Designing a nanobody against a bacterial prolyl isomerase

The target is a bacterial peptidyl-prolyl cis-trans isomerase, or possibly one domain of it, from a class of enzymes that speed rotation about the peptide bond preceding proline. Its binding site combines aromatic side chains, exposed loops and short helices. The binder is a nanobody with three binding loops, CDR1, CDR2 and CDR3. All structures and effects below come from a structural model, so they are plausible predictions that no experiment has checked.

Target sequence: MPREVADDDYIQLSDGLKYYDFEIGTGDPVKNGDLVTVHYHGWLTDNTLFDSSHLRNSPFSFQIGNGRVIEGWELGILGMRSGGQRQLAIPPDLAYGNRGQGRIPPNATPIFEVTLLSID

Starting nanobody: QVQLVESGGGVVQAGGSLRLSCAASGSTSNIHFMAWYRQAPGNVRRLVAAIFRASGLTNYEDSVRGRFTISRDNAENTVSLQMNSLKPEDTAIYYCNVREKGGSPFDIEESWGQGTQVTVSS

The predicted pose of the binder on its target:
């Protein structure tokens, strides 16, 4: 299950993305172009887990700004610091849209918890 | 599947300008990222500029920042690259790229154009 975050505690970014930091982390913040390594869980708003790097026992690495992940991740991971832990509530336009995908229904607002392991 | 049609390449003198255009057709509803890449002979294909469809956020290679401007028209599903103050170093094949949302944060499908040659002479 995602950790409980009161709606008033979220920081709202442009286009409706919301986030909350459980841990800020240390070092320089993530910038465009950085190669980052994360662990994550993804849930639907009914608490259904639909994805997890922890279940695969494999952290996920990607470069910020090159469209390799959903847009809500591109926006939501910027500014995190190594060791940081952040919850993202991602509106459909920044996630999987009005069509949905597989286990993700149309117009879903997925909840991710992301741990930034490193910036390389 | 998304199909991409590029236009606007050609030969231009240093200091000149060109505007590249790329129109996407087919199943375009899941496009979230539109970009231009370039490949000079003997080099790998590299990102030049990108724009996110929903937010309009842009990203530029350092060597083109301030000279090139990427823009999008979501109603027409087009992405354009205005290239000003062109240098011989900008000579390359320019490729349009789009990426589509998948079922997970990294399940991303991509489509490429055929490429359009840009040649900048001294």
């Amino acid at each position: 299950m995602p950790r409980e975050v009161a709606d008033d505690d979220y920081i709202q970014l442009s286009d409706g993305l919301k986030y909350y930091d459980f841990e800020i982390g240390t070092g320089d913040p993530v910038k465009n172009g950085d190669l980052v390594t994360v662990h994550y869980h993804g849930w639907l708003t009914d608490n259904t887990l639909f994805d997890s790097s922890h279940l695969r026992n494999s952290p996920f690495s990607f470069q910020i700004g090159n469209g390799r992940v959903i847009e809500g991740w591109e926006l939501g991971i910027l500014g995190m610091r190594s060791g940081g832990q952040r919850q993202l509530a991602i509106p459909p336009d920044l996630a999987y849209g009005n069509r949905g995908q597989g286990r993700i229904p149309p117009n879903a607002t997925p909840i991710f918890e992301v741990t930034l392991l490193s910036i390389d | 599947q998304v199909q991409l049609v590029e236009s606007g390449g050609g030969v231009v003198q240093a200091g000149g300008s060109l505007r590249l255009s790329c129109a996407a057709s087919g199943s375009t509803s899941n496009i979230h990222f539109m970009a231009w890449y370039r490949q000079a002979p003997g080099n790998v294909r590299r990102l030049v500029a990108a724009i996110f469809r929903a937010s309009g956020l842009t990203n530029y290679e350092d060597s083109v920042r301030g000279r090139f401007t990427i823009s999008r028209d979501n109603a027409e599903n087009t992405v354009s690259l205005q290239m000003n103050s062109l240098k011989p170093e900008d000579t390359a094949i320019y490729y349009c790229n789009v990426r589509e949302k998948g079922g997970s944060p990294f399940d991303i499908e991509e489509s490429w154009g055929q490429g359009t040659q840009v040649t900048v002479s001294s």

Numbering runs sequentially along each chain, without an antibody numbering scheme. Every edit is in the nanobody, and residues belong to it unless marked as the target's. Each candidate is compared with the parent, the best design so far.

1. What do Arg99Lys and Ile108Val do together in CDR3? Prediction: a gain, and this candidate becomes the parent. Lys99 keeps arginine's hydrogen bond to the backbone of target Asn66 and still rests against target Gly67 and Arg68. Arg99 held its positive charge close to that of target Arg68, and lysine, though also positive, appears to avoid the close approach. The smaller Val108 retains target Arg68 but lets go of target Val69. Reduced repulsion could explain the gain, although neither edit is tested alone.

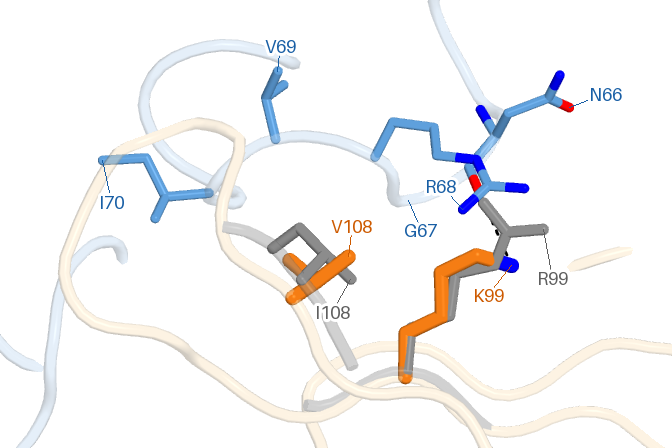
Arg99Lys and Ile108Val beside target Asn66, Gly67, Arg68 and Val69, with old side chains in gray, new ones in orange and target residues in blue. Throughout, dashed lines are the polar contacts of just the one model drawn; the discussion ignores those that don't recur across predictions.

2. How does Phe106Leu fare in CDR3? Prediction: essentially no change, so the parent stays. Phenylalanine lies against target Tyr40 and Phe60, while leucine reaches only the latter. Next door, Pro105 picks up target Val69 but loses its backbone hydrogen bond with target Ile70, and Lys99 moves off target Arg68. An aromatic ring seems dispensable at 106.

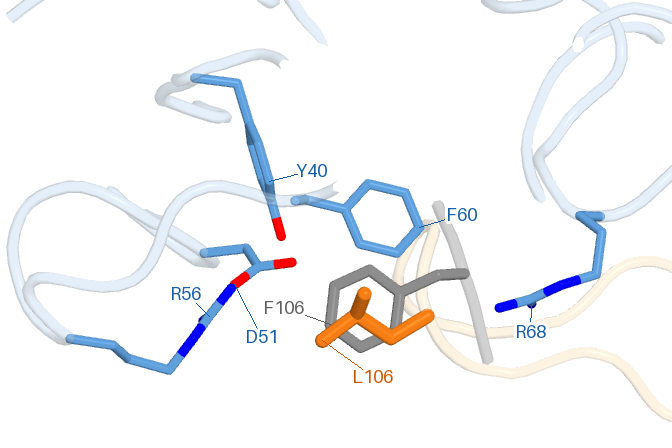
Phe106Leu near target Tyr40, Phe60 and Arg68.

3. What follows from pairing Ser55Thr in CDR2 with Phe106Asn in CDR3? Prediction: the ranking holds about level, and the parent is kept. Threonine preserves serine's backbone and side-chain hydrogen bonds to target Glu71 and adds packing against target Asp15 and Glu71. The polar Asn106 leaves target Tyr40 and only grazes target Phe60. Pro105 meets that phenylalanine instead, giving up target Phe112 and the backbone bond with target Ile70. The edits may offset each other, or both may matter little.

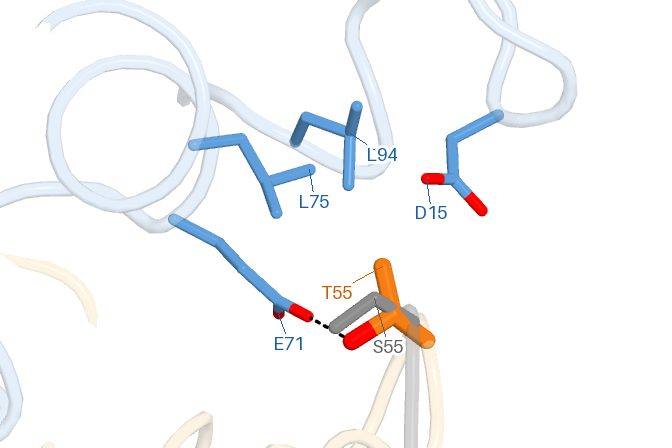
Ser55Thr with target Asp15 and Glu71.

4. Where do Phe33Leu in CDR1 and Phe52Tyr in CDR2 take the design? Prediction: a large loss, and both are discarded. In the parent, Phe33 covers target Asn66 and Gly67, while Phe52 lies over target Gly65, Gly67, Glu71 and Glu74. Glycines leave the backbone exposed, which suits a flat ring. Leucine lacks that face, and tyrosine adds a hydroxyl that needs room and a partner. The candidate has no reliable modelled position, so either explanation is conjecture.

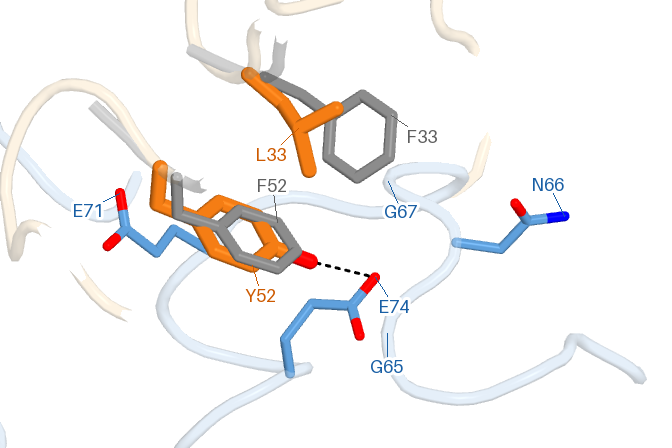
Phe33Leu and Phe52Tyr by target Gly65, Asn66, Gly67, Glu71 and Glu74.

5. What happens with Lys99Pro and Val108Ile in CDR3? Prediction: the candidate ranks lower and is dropped. Proline cannot supply Lys99's hydrogen bond to the backbone of target Asn66, and it constrains the base of the loop. Isoleucine merely restores the starting residue beside target Arg68, which makes proline the likelier cause. The model cannot place this candidate with confidence, so its contacts offer no confirmation.

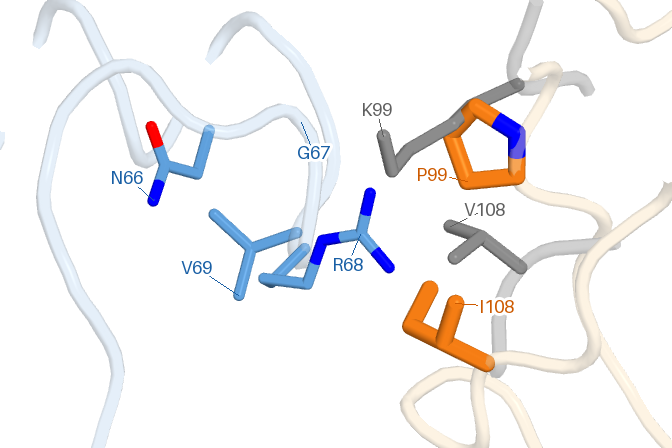
Lys99Pro and Val108Ile near target Asn66, Gly67, Arg68 and Val69.

6. What is the effect of Glu110Leu, late in CDR3? Prediction: a loss, so glutamate stays. In the parent, Glu110 forms a salt bridge with target Arg68, whereas the uncharged leucine finds no lasting contact with the target. Removing that charge pairing probably accounts for the result.

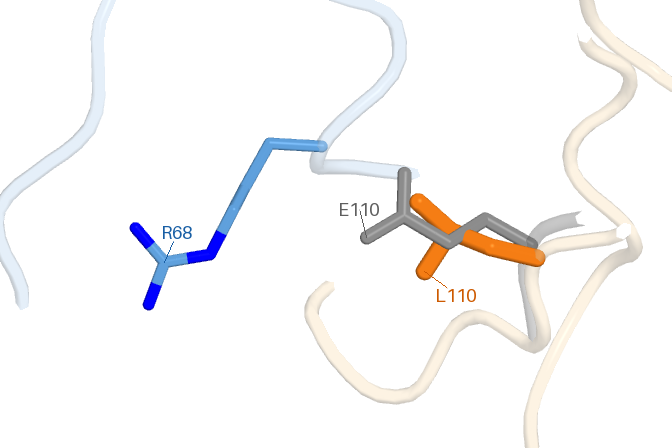
Glu110Leu and target Arg68.

7. How does CDR1 respond to His32Tyr with Phe33Arg? Prediction: this candidate ranks far lower, leaving the parent in place. His32 touches target Gly67 and hydrogen-bonds to its backbone, and Phe33 lies on target Asn66 and Gly67. Tyrosine changes the reach of the bonding group, while arginine replaces a nonpolar ring with a flexible, charged chain. Either might disturb the fit, but no dependable pose emerges to show how.

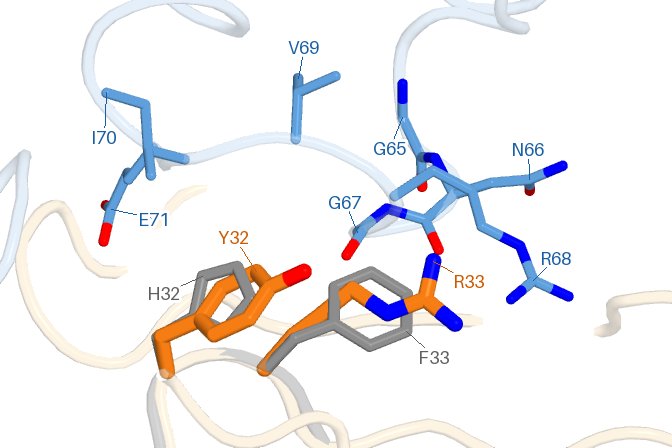
His32Tyr and Phe33Arg, laid onto the parent's pose, near target Asn66, Gly67 and Arg68.

8. What does Ser104Thr do in the middle of CDR3? Prediction: no appreciable difference, and serine remains. Ser104 only brushes target Asp51, Ile70 and Tyr96, and threonine brushes just the tyrosine. With such light contact, an extra methyl group seems to have little to add or disrupt.

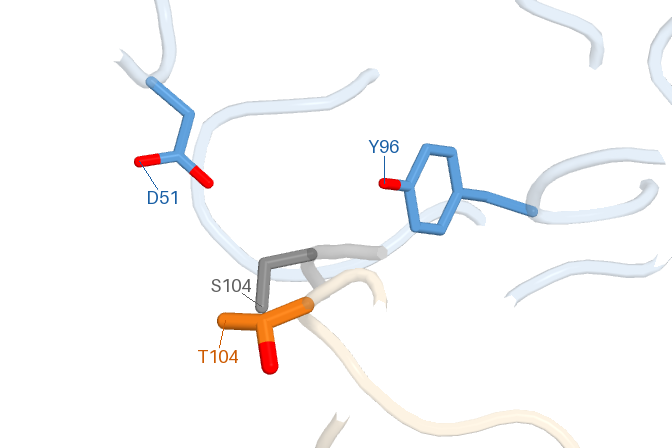
Ser104Thr with target Asp51 and Tyr96.

9. What comes of combining Gly102Ala and Phe106Val in CDR3? Prediction: the pair ranks higher and makes the new parent. Val106 keeps target Tyr40 and Phe60, adds target Trp73, and hydrogen-bonds through its backbone to target Arg68. A compact, branched side chain may settle better among these rings. Ala102, like the glycine before it, makes only glancing contact, here with target Gln101.

The wider interface shifts too. His32 and Lys101 gain hydrogen bonds to the backbones of target Val69 and Ala95 respectively, and Ala54 meets target Asp93. His32 no longer packs against target Gly67, while target Arg68 loses its contact with Lys99 and its salt bridge with Glu110. This comparison cannot apportion credit between the edits.

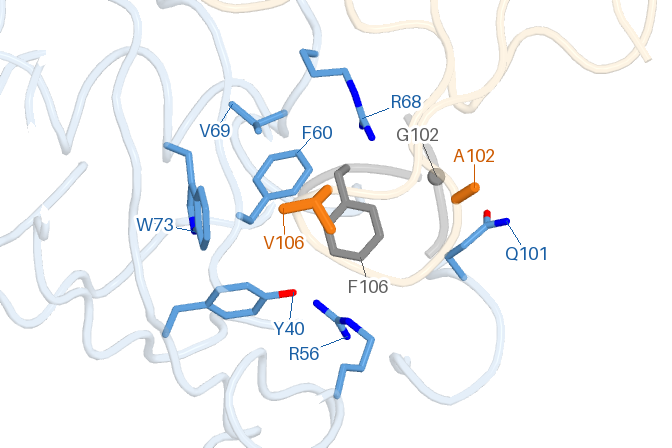
Gly102Ala and Phe106Val among target Tyr40, Phe60, Arg68, Trp73 and Gln101.

10. How do Lys101Arg and Gly103Ala affect CDR3? Prediction: a gain, with both carried forward. Arg101 keeps lysine's contact with target Tyr96, gives up the packing and hydrogen bond at target Ala95, and bonds through its own backbone to target Gln101. Gly103 only skimmed target Phe50, Tyr96, Gln101 and Ile104, whereas alanine sits against the glutamine. Together the edits may secure the loop beside target Gln101.

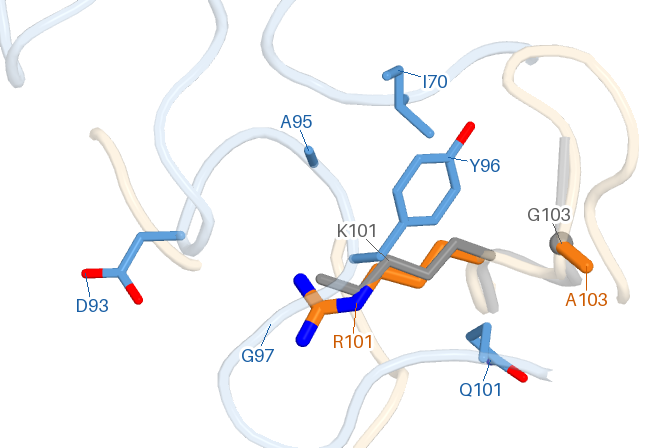
Lys101Arg and Gly103Ala by target Ala95, Tyr96 and Gln101.

11. What about Ala103Val at that same spot? Prediction: it ranks lower, so alanine is retained. Valine still contacts target Gln101 and adds a backbone hydrogen bond to target Tyr96. Arg101 bonds to the backbone of target Ala95, and Val106 gains target Val69 while losing its bond to target Arg68. These contacts do not clearly explain the loss, though branching at 103 may strain the loop.

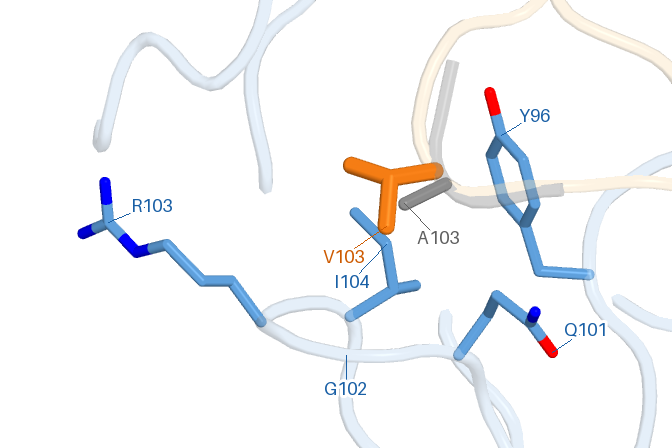
Ala103Val near target Tyr96 and Gln101.

12. What does Ala102Gly, a return to the starting residue, bring? Prediction: a gain, and the parent is updated. Either residue just grazes target Tyr96 and Gln101. The differences lie elsewhere: the backbone of Ser104 now bonds to target Tyr96, and Val108 reaches target Val69. Glycine's flexibility may let its neighbours seat better. This also hints that Val106 drove the gain in candidate 9, although the loop has changed since then.

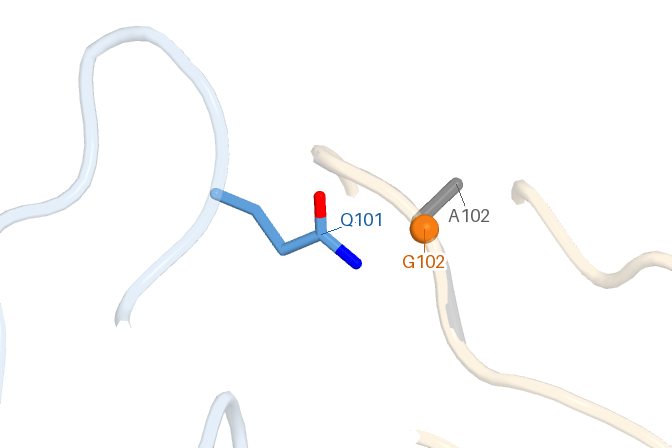
Ala102Gly beside target Gln101.

13. What results from Phe33Leu in CDR1 with Ala54Pro in CDR2? Prediction: a large loss, and neither edit is adopted. Ala54 touches target Asp93 and donates a backbone hydrogen bond to target Glu71, which proline cannot do because it has no amide hydrogen. Leucine again removes the ring from target Asn66 and Gly67. Both could contribute, but the modelled placement is too uncertain to tell.

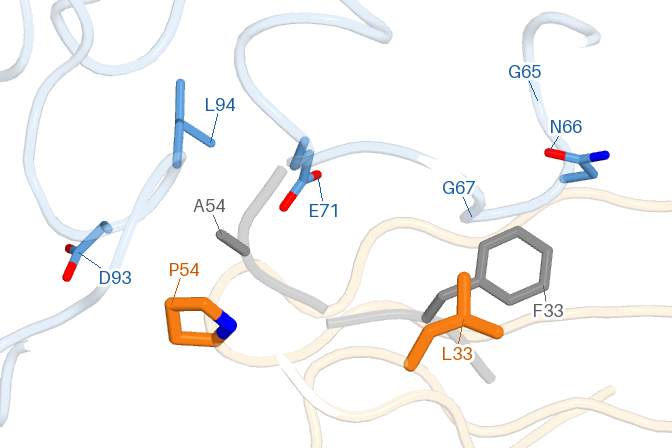
Phe33Leu and Ala54Pro near target Asn66, Gly67, Glu71 and Asp93.

14. How does His32Arg in CDR1 fare alongside Phe52Met in CDR2? Prediction: the candidate ranks lower and is set aside. Arg32 keeps the bond to the backbone of target Gly67, adds one to that of target Val69, and leans on target Val69 and Ile70. Met52 retains target Glu71 and Glu74 but uncovers target Gly65 and Gly67. Arg101 gains bonds to the backbones of target Asp93 and Ala95, yet Lys99, Ala103 and Val108 lose their links to target Asn66, Gln101 and Val69 respectively. The new bonds may fail to repay those losses.

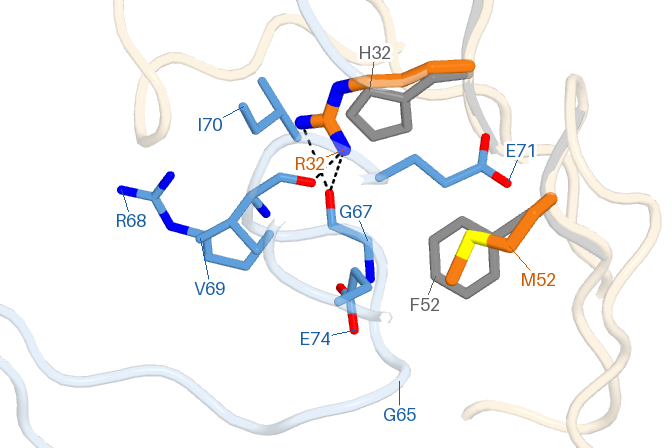
His32Arg and Phe52Met with target Gly65, Gly67, Val69, Ile70, Glu71 and Glu74.

15. What do Ser104Gly and Val106His do in CDR3? Prediction: about even, so the parent stands. Gly104 loses serine's packing against target Asp51 and its backbone bond to target Tyr96. His106 contacts target Tyr40 and Phe60 and hydrogen-bonds to the tyrosine, but misses target Trp73. Arg101 gains a bond to the backbone of target Asp93, while Pro105 and Val108 lose packing with target Ile70 and Val69 respectively. The exchanges appear to balance.

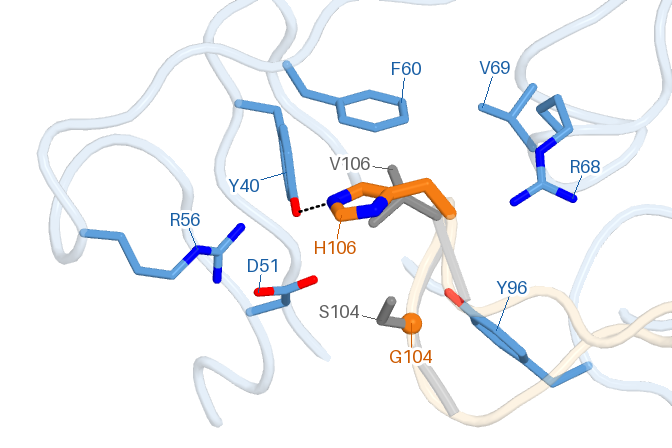
Ser104Gly and Val106His among target Tyr40, Asp51, Phe60 and Tyr96.

The best design overall is candidate 12, which carries Arg99Lys, Lys101Arg, Gly103Ala, Phe106Val and Ile108Val. It ranks far higher than the start, and its interface is predicted with confidence.

Final nanobody: QVQLVESGGGVVQAGGSLRLSCAASGSTSNIHFMAWYRQAPGNVRRLVAAIFRASGLTNYEDSVRGRFTISRDNAENTVSLQMNSLKPEDTAIYYCNVKERGASPVDVEESWGQGTQVTVSS

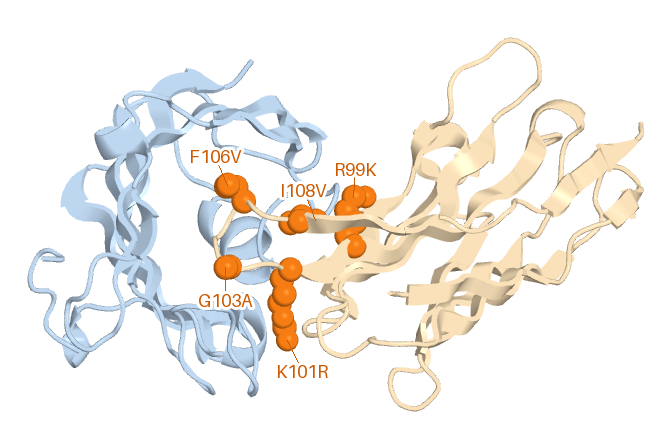
The whole final complex, with the target pale blue, the binder pale orange and side chains that differ from the start as orange spheres.

What does this target want from a binder? The predictions favor flat rings, Phe33 and Phe52, over the target's glycine-rich loop, with His32, Asn59 and Lys99 hydrogen-bonding to that loop's backbone. Target Glu71 is served by the backbone of Ala54 and by both the backbone and hydroxyl of Ser55.

In CDR3, Pro105, which is never edited, nestles against target Tyr40, Asp51, Ile70, Trp73 and Phe112. Beside it, a compact valine at 106 features in the best design, though that position seems tolerant. The model also favors a flexible Gly102, a small Ala103 next to target Gln101, Arg101 against target Tyr96, and Val108 against target Arg68 and Val69.

The predictions argue against valine at 103 and leucine at 110, even though the Glu110 salt bridge is absent from the final interface. Evidence from paired edits also discourages replacing Phe33 or Phe52, or putting proline at 54 or 99. Every candidate that alters Phe33 shows a large predicted loss, but each carries another edit that may share the blame.